# Fitting an antibody to a surface of small side chains and exposed backbone

A surface rich in glycine, alanine and threonine gives an antibody little to hold. The binder has to fit closely around small side chains and find hydrogen bonds in the backbone. The target, a DUF6296 family protein from Kitasatospora, presents such a loop beside strands bearing valine and leucine.

Target sequence: MTGNPRYAVTVPAPFGSHSPPQVVIVEYTGGHTAAGSPVYGDPETGLQVEIHGGAARVLAPGSGPAPPACLHAVPVG

Starting antibody Fv: VH: QVQLQQWGAGLLKPSETLSLTCAVYGGSFSNYFWSWIRQPPGKGLEWIGEIWQIGSTNYNPSLKSRVTMSVDTSKNQFSLKVSSVTAADTAVYFCARIPIYEDENVVWGKGTTVTVSS VL: QSVLTQPPSASGTPGQRVSISCSGSSSNIGSPTVWWYQQLPGTAPKLLIFQNNKRPSGVPDRFSGSKSGTSASLAISGLRSEDEADYYCAASDSSLSALVFGTGTKVTVL

In silico complex, binder last:
């Protein structure tokens, strides 16, 4: 069926906000960076990342406040 | 219909900085990443680099020390600078919009001829 | 260095099948995806094949791609005069952290 994992990416609230962090589920887009890293994304938010270990390096920030360049990511399902 | 329009100075002297801009018309700027590719006269294609919407870049290692790319999402534009040019930088320079989801086409600009005098 | 090697030329008569090889390494063609581009004289390149063997909308099915190990191939069946062009493979190279183009193949229709 699918061969690629999904990742839960934690998007922290902006500094000074009392809002909770958000979790965004990203899936393989079919795209790759020039280094050949698979690109994962959430089409609803527009967040796009590459995953290395437990980290998601942001490539497109998605809707809402700009996130930090690097986010916590864990595989799911 | 999506089109890329590119502009910049076409004639440079050695040691000058090449500066090119590419703008997206008739389509989305979001959900894509951007690349510059060049082609010296009578030669093949050479990838210069790519830039992602957040500003992250990957550059051709042979050019990396002289290349800077930038993106301006408010103007639907992305740009290339190549510093310290020599005659070896004479080429047609193309911009390209590359889909993040690979089920769409790549869109290319028509090219800008850049000549570096000897 | 370079990285993806193609024959400099290939030729055929109308209706024939022409194949173009692209030889690379485990760091590029051995990775997940290979592209092929067509460049007609005096124009920008046009994508023919993505993800090794898939065609974008509008590309005729007489263009096909394949990949095995560290080599990729573009085939043009039913060769037509409008297929006279330069053809380039491309792939990500993980050791260079760069996209690389093949050396290019000029296809001549005789």
């Amino acid at each position: 069926m699918t061969g690629n994992p999904r990742y839960a990416v934690t998007v922290p609230a902006p500094f000074g906000s009392h809002s909770p962090p958000q979790v965004v589920i990203v899936e393989y887009t079919g795209g790759h960076t020039a280094a050949g890293s698979p690109v994962y994304g959430d089409p609803e938010t527009g967040l796009q990342v590459e995953i290395h270990g437990g980290a998601a390096r942001v490539l497109a920030p998605g809707s809402g406040p700009a996130p930090p360049a690097c986010l916590h990511a864990v595989p799911v399902g | 219909q999506v089109q890329l329009q590119q502009w910049g100075a076409g004639l440079l002297k050695p040691s000058e900085t090449l500066s090119l801009t590419c703008a997206v018309y008739g389509g989305s700027f979001s959900n894509y990443f951007w690349s510059w590719i060049r082609q010296p006269p009578g030669k093949g294609l050479e990838w210069i680099g790519e830039i992602w919407q957040i500003g992250s870049t990957n550059y051709n290692p042979s050019l990396k020390s002289r290349v800077t790319m930038s993106v301006d999402t408010s103007k639907n534009q992305f740009s290339l600078k190549v510093s310290s040019v020599t005659a070896a930088d004479t080429a047609v320079y193309f911009c390209a919009r590359i889909p993040i989801y690979e089920d769409e086409n790549v869109v290319w600009g028509k090219g800008t001829t850049v000549t570096v005098s000897s | 260095q370079s990285v993806l090697t193609q024959p400099p030329s290939a030729s055929g008569t109308p209706g024939q099948r022409v194949s173009i090889s692209c030889s690379g390494s485990s760091s590029n063609i051995g990775s997940p995806t290979v592209w092929w581009y067509q460049q007609l004289p005096g124009t920008a390149p046009k994508l023919l094949i993505f993800q090794n063997n898939k065609r974008p909308s509008g590309v005729p099915d007489r263009f096909s791609g394949s990949k095995s190990g560290t080599s990729a191939s573009l085939a043009i069946s039913g060769l037509r005069s409008e297929d006279e062009a330069d053809y380039y493979c491309a792939a990500s190279d993980s050791s260079l952290s760069a996209l690389v183009f093949g050396t290019g193949t000029k296809v001549t229709v005789l």

All structures and binding outcomes here are computed, and none is measured. H: and L: mark the antibody's heavy and light chains, each numbered sequentially, while unprefixed residues belong to the target. Each design is made from, and compared with, the best so far, called the reference.

At the start, CDR-H2 lies along Val58 to Pro61, CDR-H3 meets Thr29, and both chains gather around Ala34.

## Design 1: H:Trp52 to Asp and L:Lys54 to Gln

Mutating H:Trp52 to Asp and L:Lys54 to Gln is a large predicted loss for binding. In the reference, the CDR-H2 tryptophan covers Thr33, Val39 and Leu59, while the CDR-L2 lysine has no lasting contact. The variant cannot be placed reliably. A small, charged aspartate probably suits this nonpolar patch poorly, though the mutations are not tested separately.

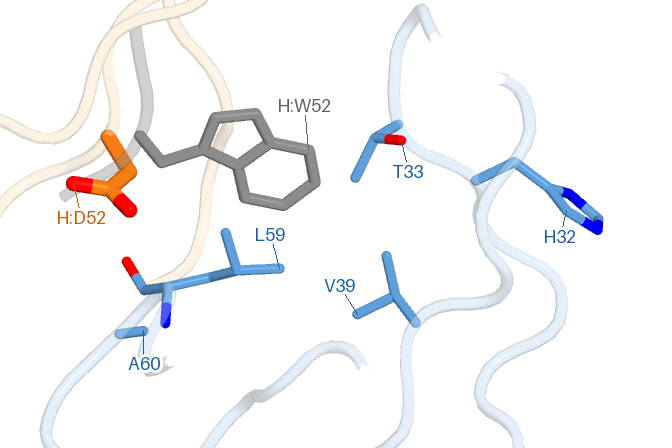
H:Trp52 to Asp, overlaid on the reference pose near Thr33, Val39 and Leu59, with the old side chain gray, the new one orange and target residues blue. Throughout, dashed lines are the polar contacts of just the one model drawn; some don't hold up in repeat predictions, and the text doesn't count them.

## Design 2: H:Trp52 to Asn and H:Tyr101 to Gln

The outcome of H:Trp52 to Asn with H:Tyr101 to Gln is a predicted loss of binding. Amides replace both the tryptophan and the CDR-H3 ring that rests on Thr29, and no dependable pose emerges. Neither adds charge, so lost aromatic packing at either position is a plausible cause.

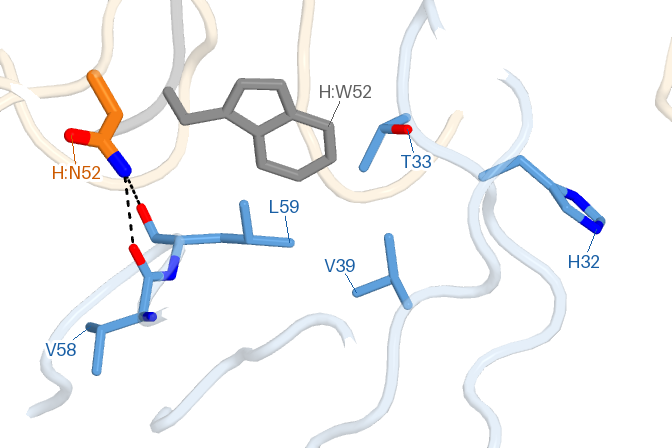
H:Trp52 to Asn beside Thr33, Val39 and Leu59.

## Design 3: L:Ser92 to Val

On mutating L:Ser92 to Val, affinity is expected to fall sharply. This CDR-L3 serine sits against Ala34 and hydrogen-bonds to the backbone of Thr33 and Ala34. With valine, the binding geometry is uncertain. Valine lacks the hydroxyl and adds bulk, and either could spoil a close approach to the loop.

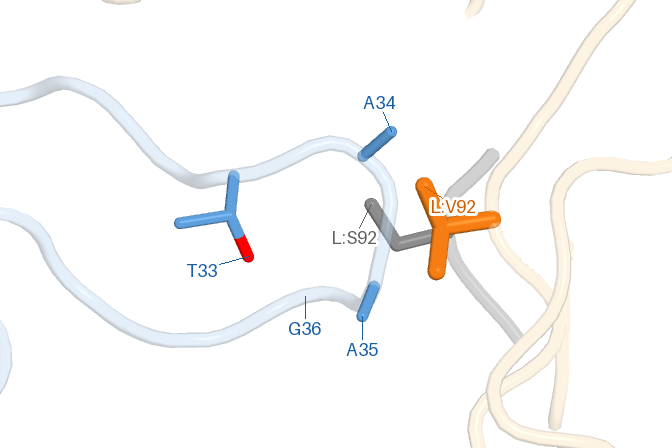
L:Ser92 to Val beside Thr33, Ala34 and Ala35.

## Design 4: L:Ser97 to Tyr

With L:Ser97 to Tyr, the modelled interaction keeps about the same strength. The CDR-L3 serine only grazes Ala34 and Ala35. Tyrosine settles against Ala35, but L:Ser92 loses its packing with Ala34, so the changes may cancel. The mutation is not kept.

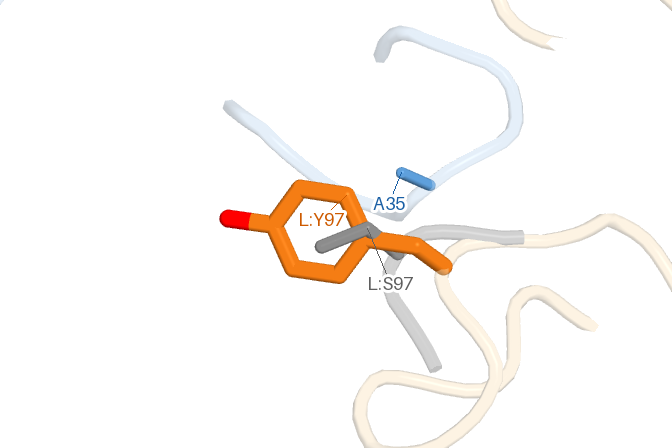
L:Ser97 to Tyr beside Ala35.

## Design 5: H:Ser56 to Arg

Engagement of the target by the H:Ser56 to Arg variant is predicted to wane greatly. The CDR-H2 serine lies at the fringe of Arg57 and Val58, and the variant has no clear placement. A long, positive side chain could crowd this edge or repel the target's arginine.

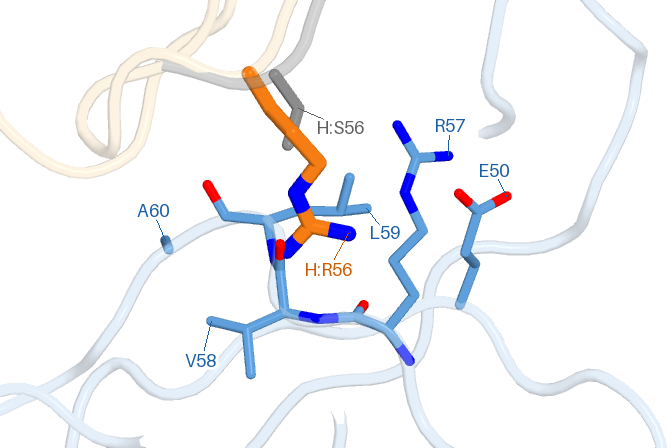
H:Ser56 to Arg, overlaid on the reference pose near the target's Glu50, Arg57 and Val58.

## Design 6: H:Ile54 to Leu

H:Ile54 to Leu is a large loss for computed binding. The CDR-H2 isoleucine nestles against Val58, Leu59 and Pro61, and its backbone hydrogen-bonds to that of Leu59. Leucine yields no trustworthy pose. Since the two are similarly hydrophobic isomers, the position appears sensitive to shape.

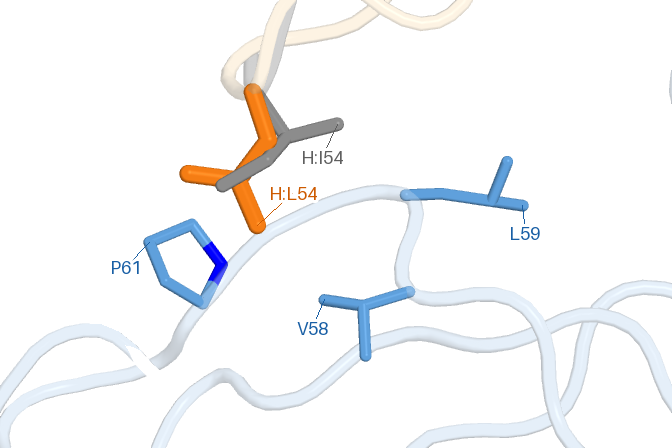
H:Ile54 to Leu beside Val58, Leu59 and Pro61.

## Design 7: H:Ile54 to Trp and H:Tyr101 to Gln

The outcome of H:Ile54 to Trp with H:Tyr101 to Gln is a severe predicted loss of binding. The complex is poorly defined. A rigid indole might push CDR-H2 off the Leu59 backbone, but removing the tyrosine from Thr29 may also contribute.

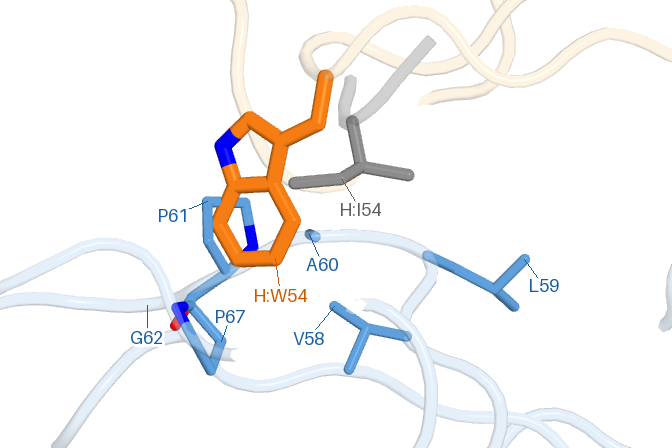
H:Ile54 to Trp, overlaid on the reference pose near Val58, Leu59 and Pro61.

## Design 8: H:Ile54 to Val and L:Leu99 to Met

Given H:Ile54 to Val and L:Leu99 to Met, affinity is expected to increase. Valine, one carbon smaller, keeps the isoleucine's contacts and adds Ala60. In CDR-L3, flexible methionine packs against Ala34, which leucine only brushed. A closer fit at either site may outweigh what is lost: H:Glu102 leaves Gly30 and Gly31, and L:Ser92 gives up its hydrogen bond to Thr33. This design becomes the reference.

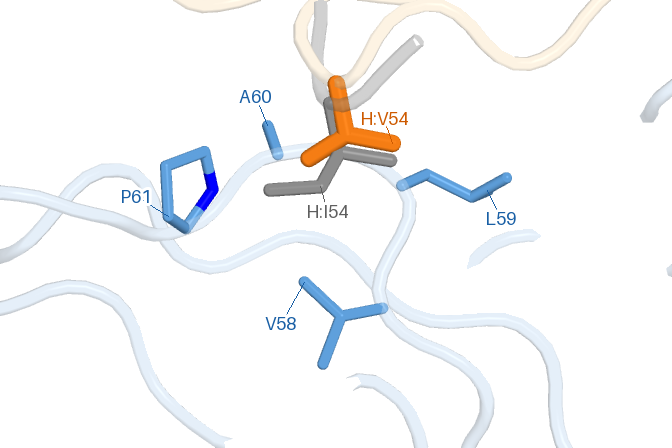
H:Ile54 to Val beside Val58, Leu59, Ala60 and Pro61.

## Design 9: H:Asn58 to Ile

Due to H:Asn58 to Ile, the modelled interaction is reinforced. Both side chains at this CDR-H2 position lie against Ala34, so the contacts alone do not explain the gain. One possibility is that a hydrocarbon is easier to bury beside a methyl group than an amide, which must shed bound water. The mutation is carried forward.

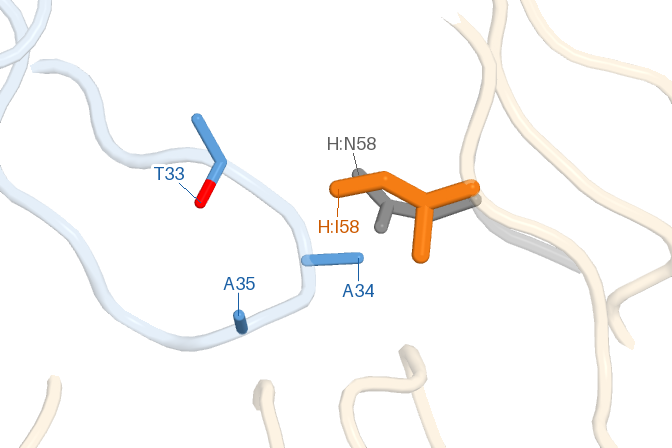
H:Asn58 to Ile beside Thr33, Ala34 and Ala35.

## Design 10: H:Ile100 to Val and L:Ser97 to Glu

Engagement by the variant with H:Ile100 to Val and L:Ser97 to Glu is predicted to intensify. The CDR-H3 valine retains packing with Thr29 and Gln48, and its backbone gains a hydrogen bond to Thr29, perhaps because a shorter side chain lets the loop approach. Glutamate rests on Ala35, as serine does in the current reference, while H:Gln53 loses contact with Pro61. Neither mutation can be credited alone, and both enter the reference.

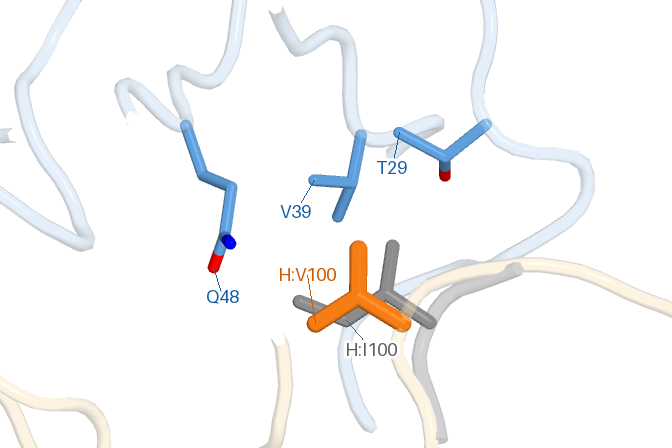
H:Ile100 to Val beside Thr29, Val39 and Gln48.

## Design 11: H:Val100 to His and H:Glu102 to Trp

Combining H:Val100 to His with H:Glu102 to Trp is a major predicted loss for binding. The valine fits against Thr29 and Gln48, whereas the glutamate hardly reaches Thr29. No convincing pose remains with the larger rings, which may be too bulky where CDR-H3 meets the target loop.

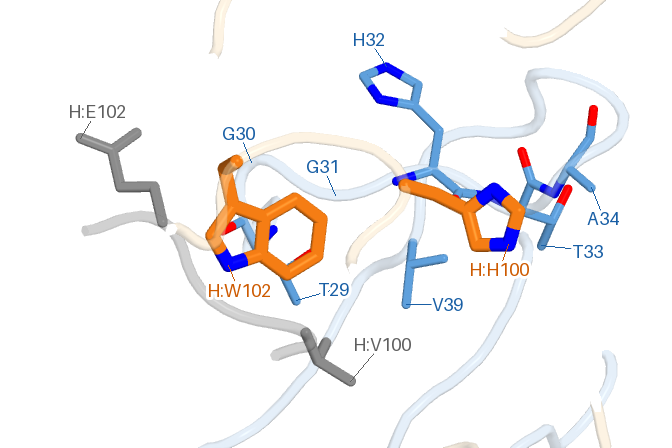
H:Val100 to His and H:Glu102 to Trp, overlaid on the reference pose near Thr29, Gly30 and Gly31.

## Design 12: H:Glu50 to His and L:Gln51 to Asn

The outcome of H:Glu50 to His with L:Gln51 to Asn is a steep loss of computed binding. In the reference, the CDR-H2 glutamate hydrogen-bonds to the backbone of Ala34, and the CDR-L2 glutamine to that of Gly30. The variant's placement is unresolved. Such bonds depend on distance and angle, which a ring or a shorter amide may fail to reproduce.

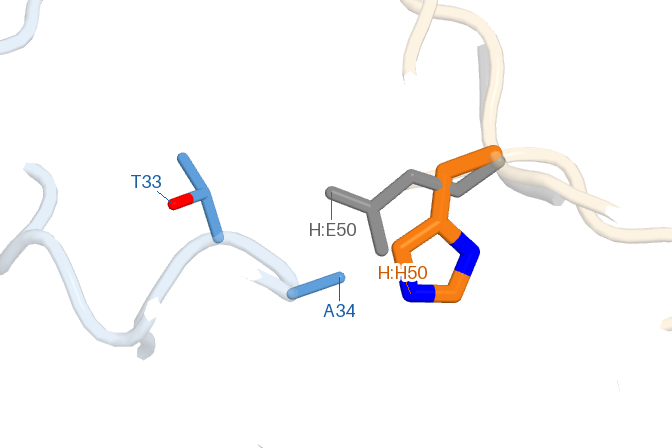
H:Glu50 to His, overlaid on the reference pose near Thr33 and Ala34.

## Design 13: H:Trp52 to Asn and H:Val100 to Ile

With H:Trp52 to Asn and H:Val100 to Ile, affinity is expected to drop steeply. The antibody shifts: asparagine bonds to the Val58 backbone, while isoleucine leaves Thr29 to touch Leu59 and pair backbones with Ala34. H:Gln53 and H:Val54 lose their backbone bonds to Leu59, and H:Gln53 also leaves Ala60. Because earlier references accommodate H:Ile100, the missing tryptophan is the likelier cause of the shift.

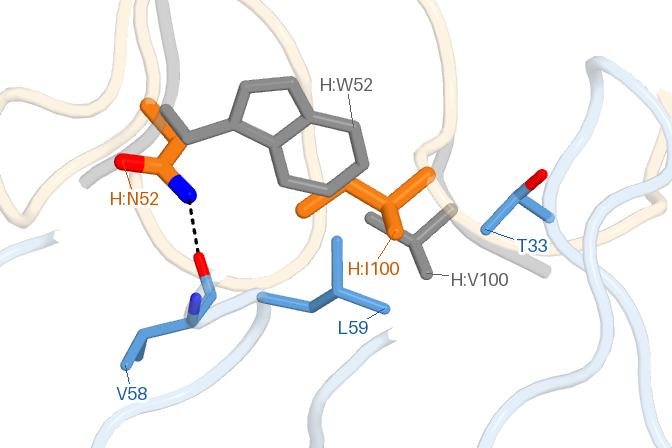
H:Trp52 to Asn and H:Val100 to Ile near Thr33, Val58 and Leu59, with the reference antibody overlaid on the variant's pose.

## Design 14: H:Trp52 to Tyr and L:Ser94 to Val

After H:Trp52 to Tyr and L:Ser94 to Val, the predicted strength of the interaction is essentially undisturbed. Tyrosine holds Thr33 and Leu59 but releases Val39, and position 94 in CDR-L3 skims Ala35 either way. H:Phe33 now packs against Val39 and Leu59, and H:Val100 gains a backbone bond to Gly31. Meanwhile, H:Ile58 and L:Ser92 lose Ala34, and L:Pro32 loses His32. Another aromatic ring thus seems workable with help from its neighbours. The reference stays.

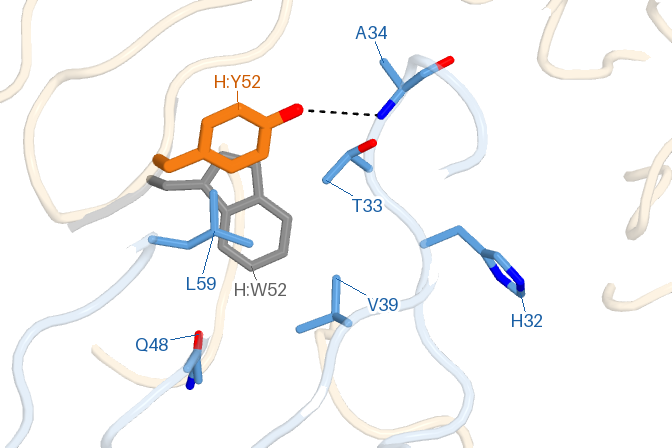
H:Trp52 to Tyr beside Thr33, Val39 and Leu59.

## Design 15: H:Val54 to Met

Engagement by the H:Val54 to Met variant is predicted to persist about unchanged. Methionine preserves the packing from Val58 to Pro61 and the backbone bond to Leu59, while H:Asn31 gains a hydrogen bond to the Pro43 backbone. Branching is therefore apparently unnecessary, and a flexible chain may adapt where leucine, tested in an earlier background, does not. Valine is retained.

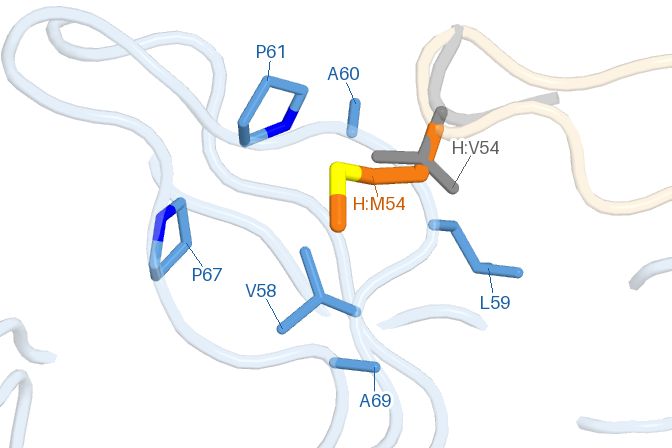
H:Val54 to Met beside Val58, Leu59, Ala60 and Pro61.

## Design 16: L:Asp93 to Gly and L:Ala98 to Val

Pairing L:Asp93 to Gly with L:Ala98 to Val is a large loss for modelled binding. Both original residues only graze Ala34, with the alanine also near Ala35, yet the variant finds no reliable pose. Such faint contacts do not explain this. Glycine's freedom or valine's bulk may alter the shape of CDR-L3.

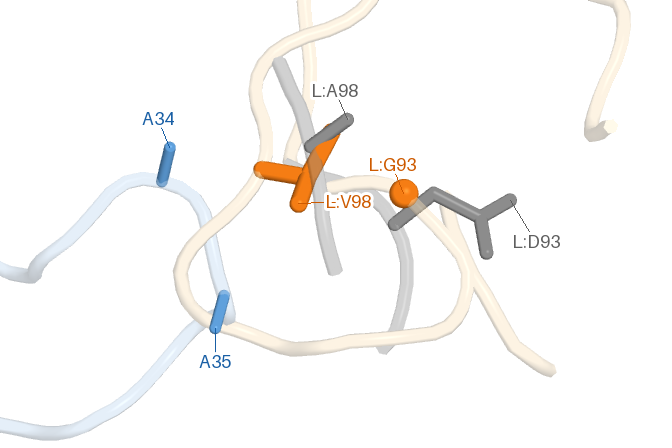
L:Asp93 to Gly and L:Ala98 to Val, overlaid on the reference pose near Ala34 and Ala35.

## Design 17: L:Asp93 to Ser and L:Ala98 to Pro

The outcome of L:Asp93 to Ser with L:Ala98 to Pro is a heavy predicted loss of binding. Again little direct contact is at stake, and again the pose is uncertain. Proline restricts the backbone and removes an amide hydrogen. Together, these two designs suggest that the aspartate, the alanine or both support the loop facing Ala34.

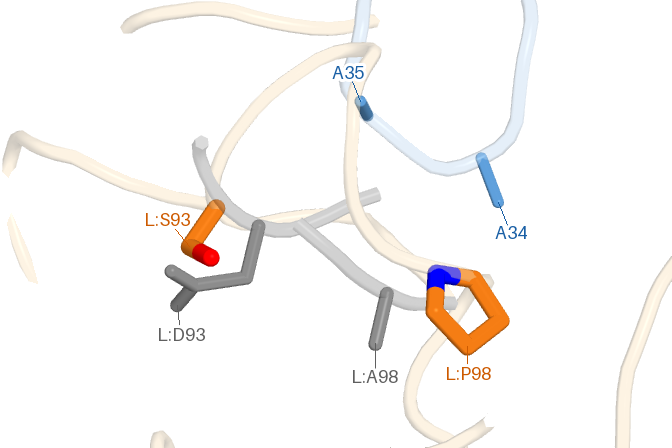
L:Asp93 to Ser and L:Ala98 to Pro, overlaid on the reference pose near Ala34 and Ala35.

## Design 18: H:Ser30 to Arg and H:Val100 to Thr

On mutating H:Ser30 to Arg and H:Val100 to Thr, affinity is expected to decrease greatly. The variant cannot be positioned with confidence. Threonine resembles valine in shape but swaps a methyl for a hydroxyl, which may be costly to bury against Thr29 and Gln48. The CDR-H1 serine has no stable contact, although an effect of the long arginine cannot be excluded.

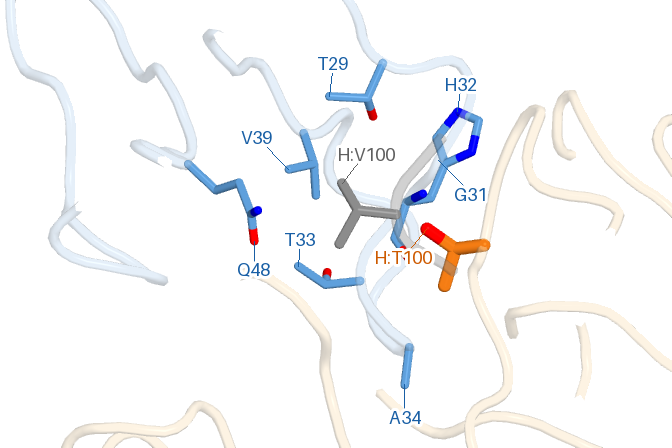
H:Val100 to Thr, overlaid on the reference pose near Thr29, Val39 and Gln48.

## The resulting antibody

Design 10 is the best overall, with far better predicted binding than the start and a moderately confident interface. It carries H:Ile54 to Val, H:Asn58 to Ile, H:Ile100 to Val, L:Ser97 to Glu and L:Leu99 to Met.

Final sequence: VH: QVQLQQWGAGLLKPSETLSLTCAVYGGSFSNYFWSWIRQPPGKGLEWIGEIWQVGSTIYNPSLKSRVTMSVDTSKNQFSLKVSSVTAADTAVYFCARIPVYEDENVVWGKGTTVTVSS VL: QSVLTQPPSASGTPGQRVSISCSGSSSNIGSPTVWWYQQLPGTAPKLLIFQNNKRPSGVPDRFSGSKSGTSASLAISGLRSEDEADYYCAASDSSLEAMVFGTGTKVTVL

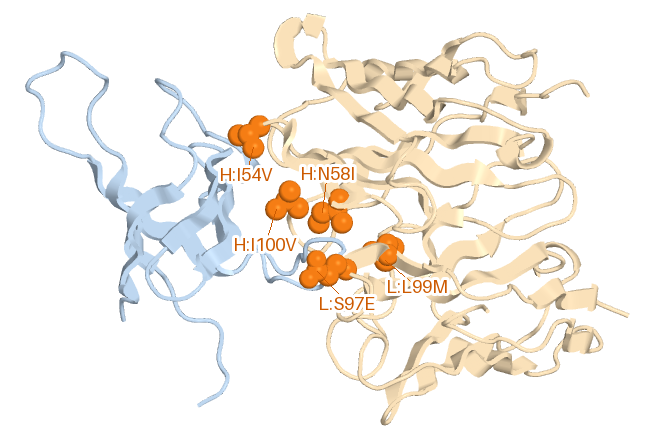
The whole final complex, with the target pale blue, the antibody pale orange and side chains that differ from the start as orange spheres.

## What this target wants from a binder

The predictions favor an aromatic ring at H:52 over Thr33 and Leu59, with H:53 and H:54 bonded to the Leu59 backbone. Valine or methionine suits H:54, and compact, nonpolar valine suits H:100 beside Thr29 and Gln48. Around Ala34, they favor H:Trp47, hydrogen-bonding H:Glu50, small L:Ser92 and hydrophobic H:Ile58, the only gain traced to a single mutation. L:97 is more permissive, accepting serine, tyrosine or glutamate.

They disfavor leucine at H:54, arginine at H:56 and valine at L:92. Paired mutations also argue, less directly, against small polar residues at H:52, tryptophan at H:54 and polar residues at H:100, and for preserving H:Glu50, H:Tyr101, L:Gln51, L:Asp93 and L:Ala98. Overall, the models prefer close nonpolar packing that keeps the target's backbone within hydrogen-bonding reach.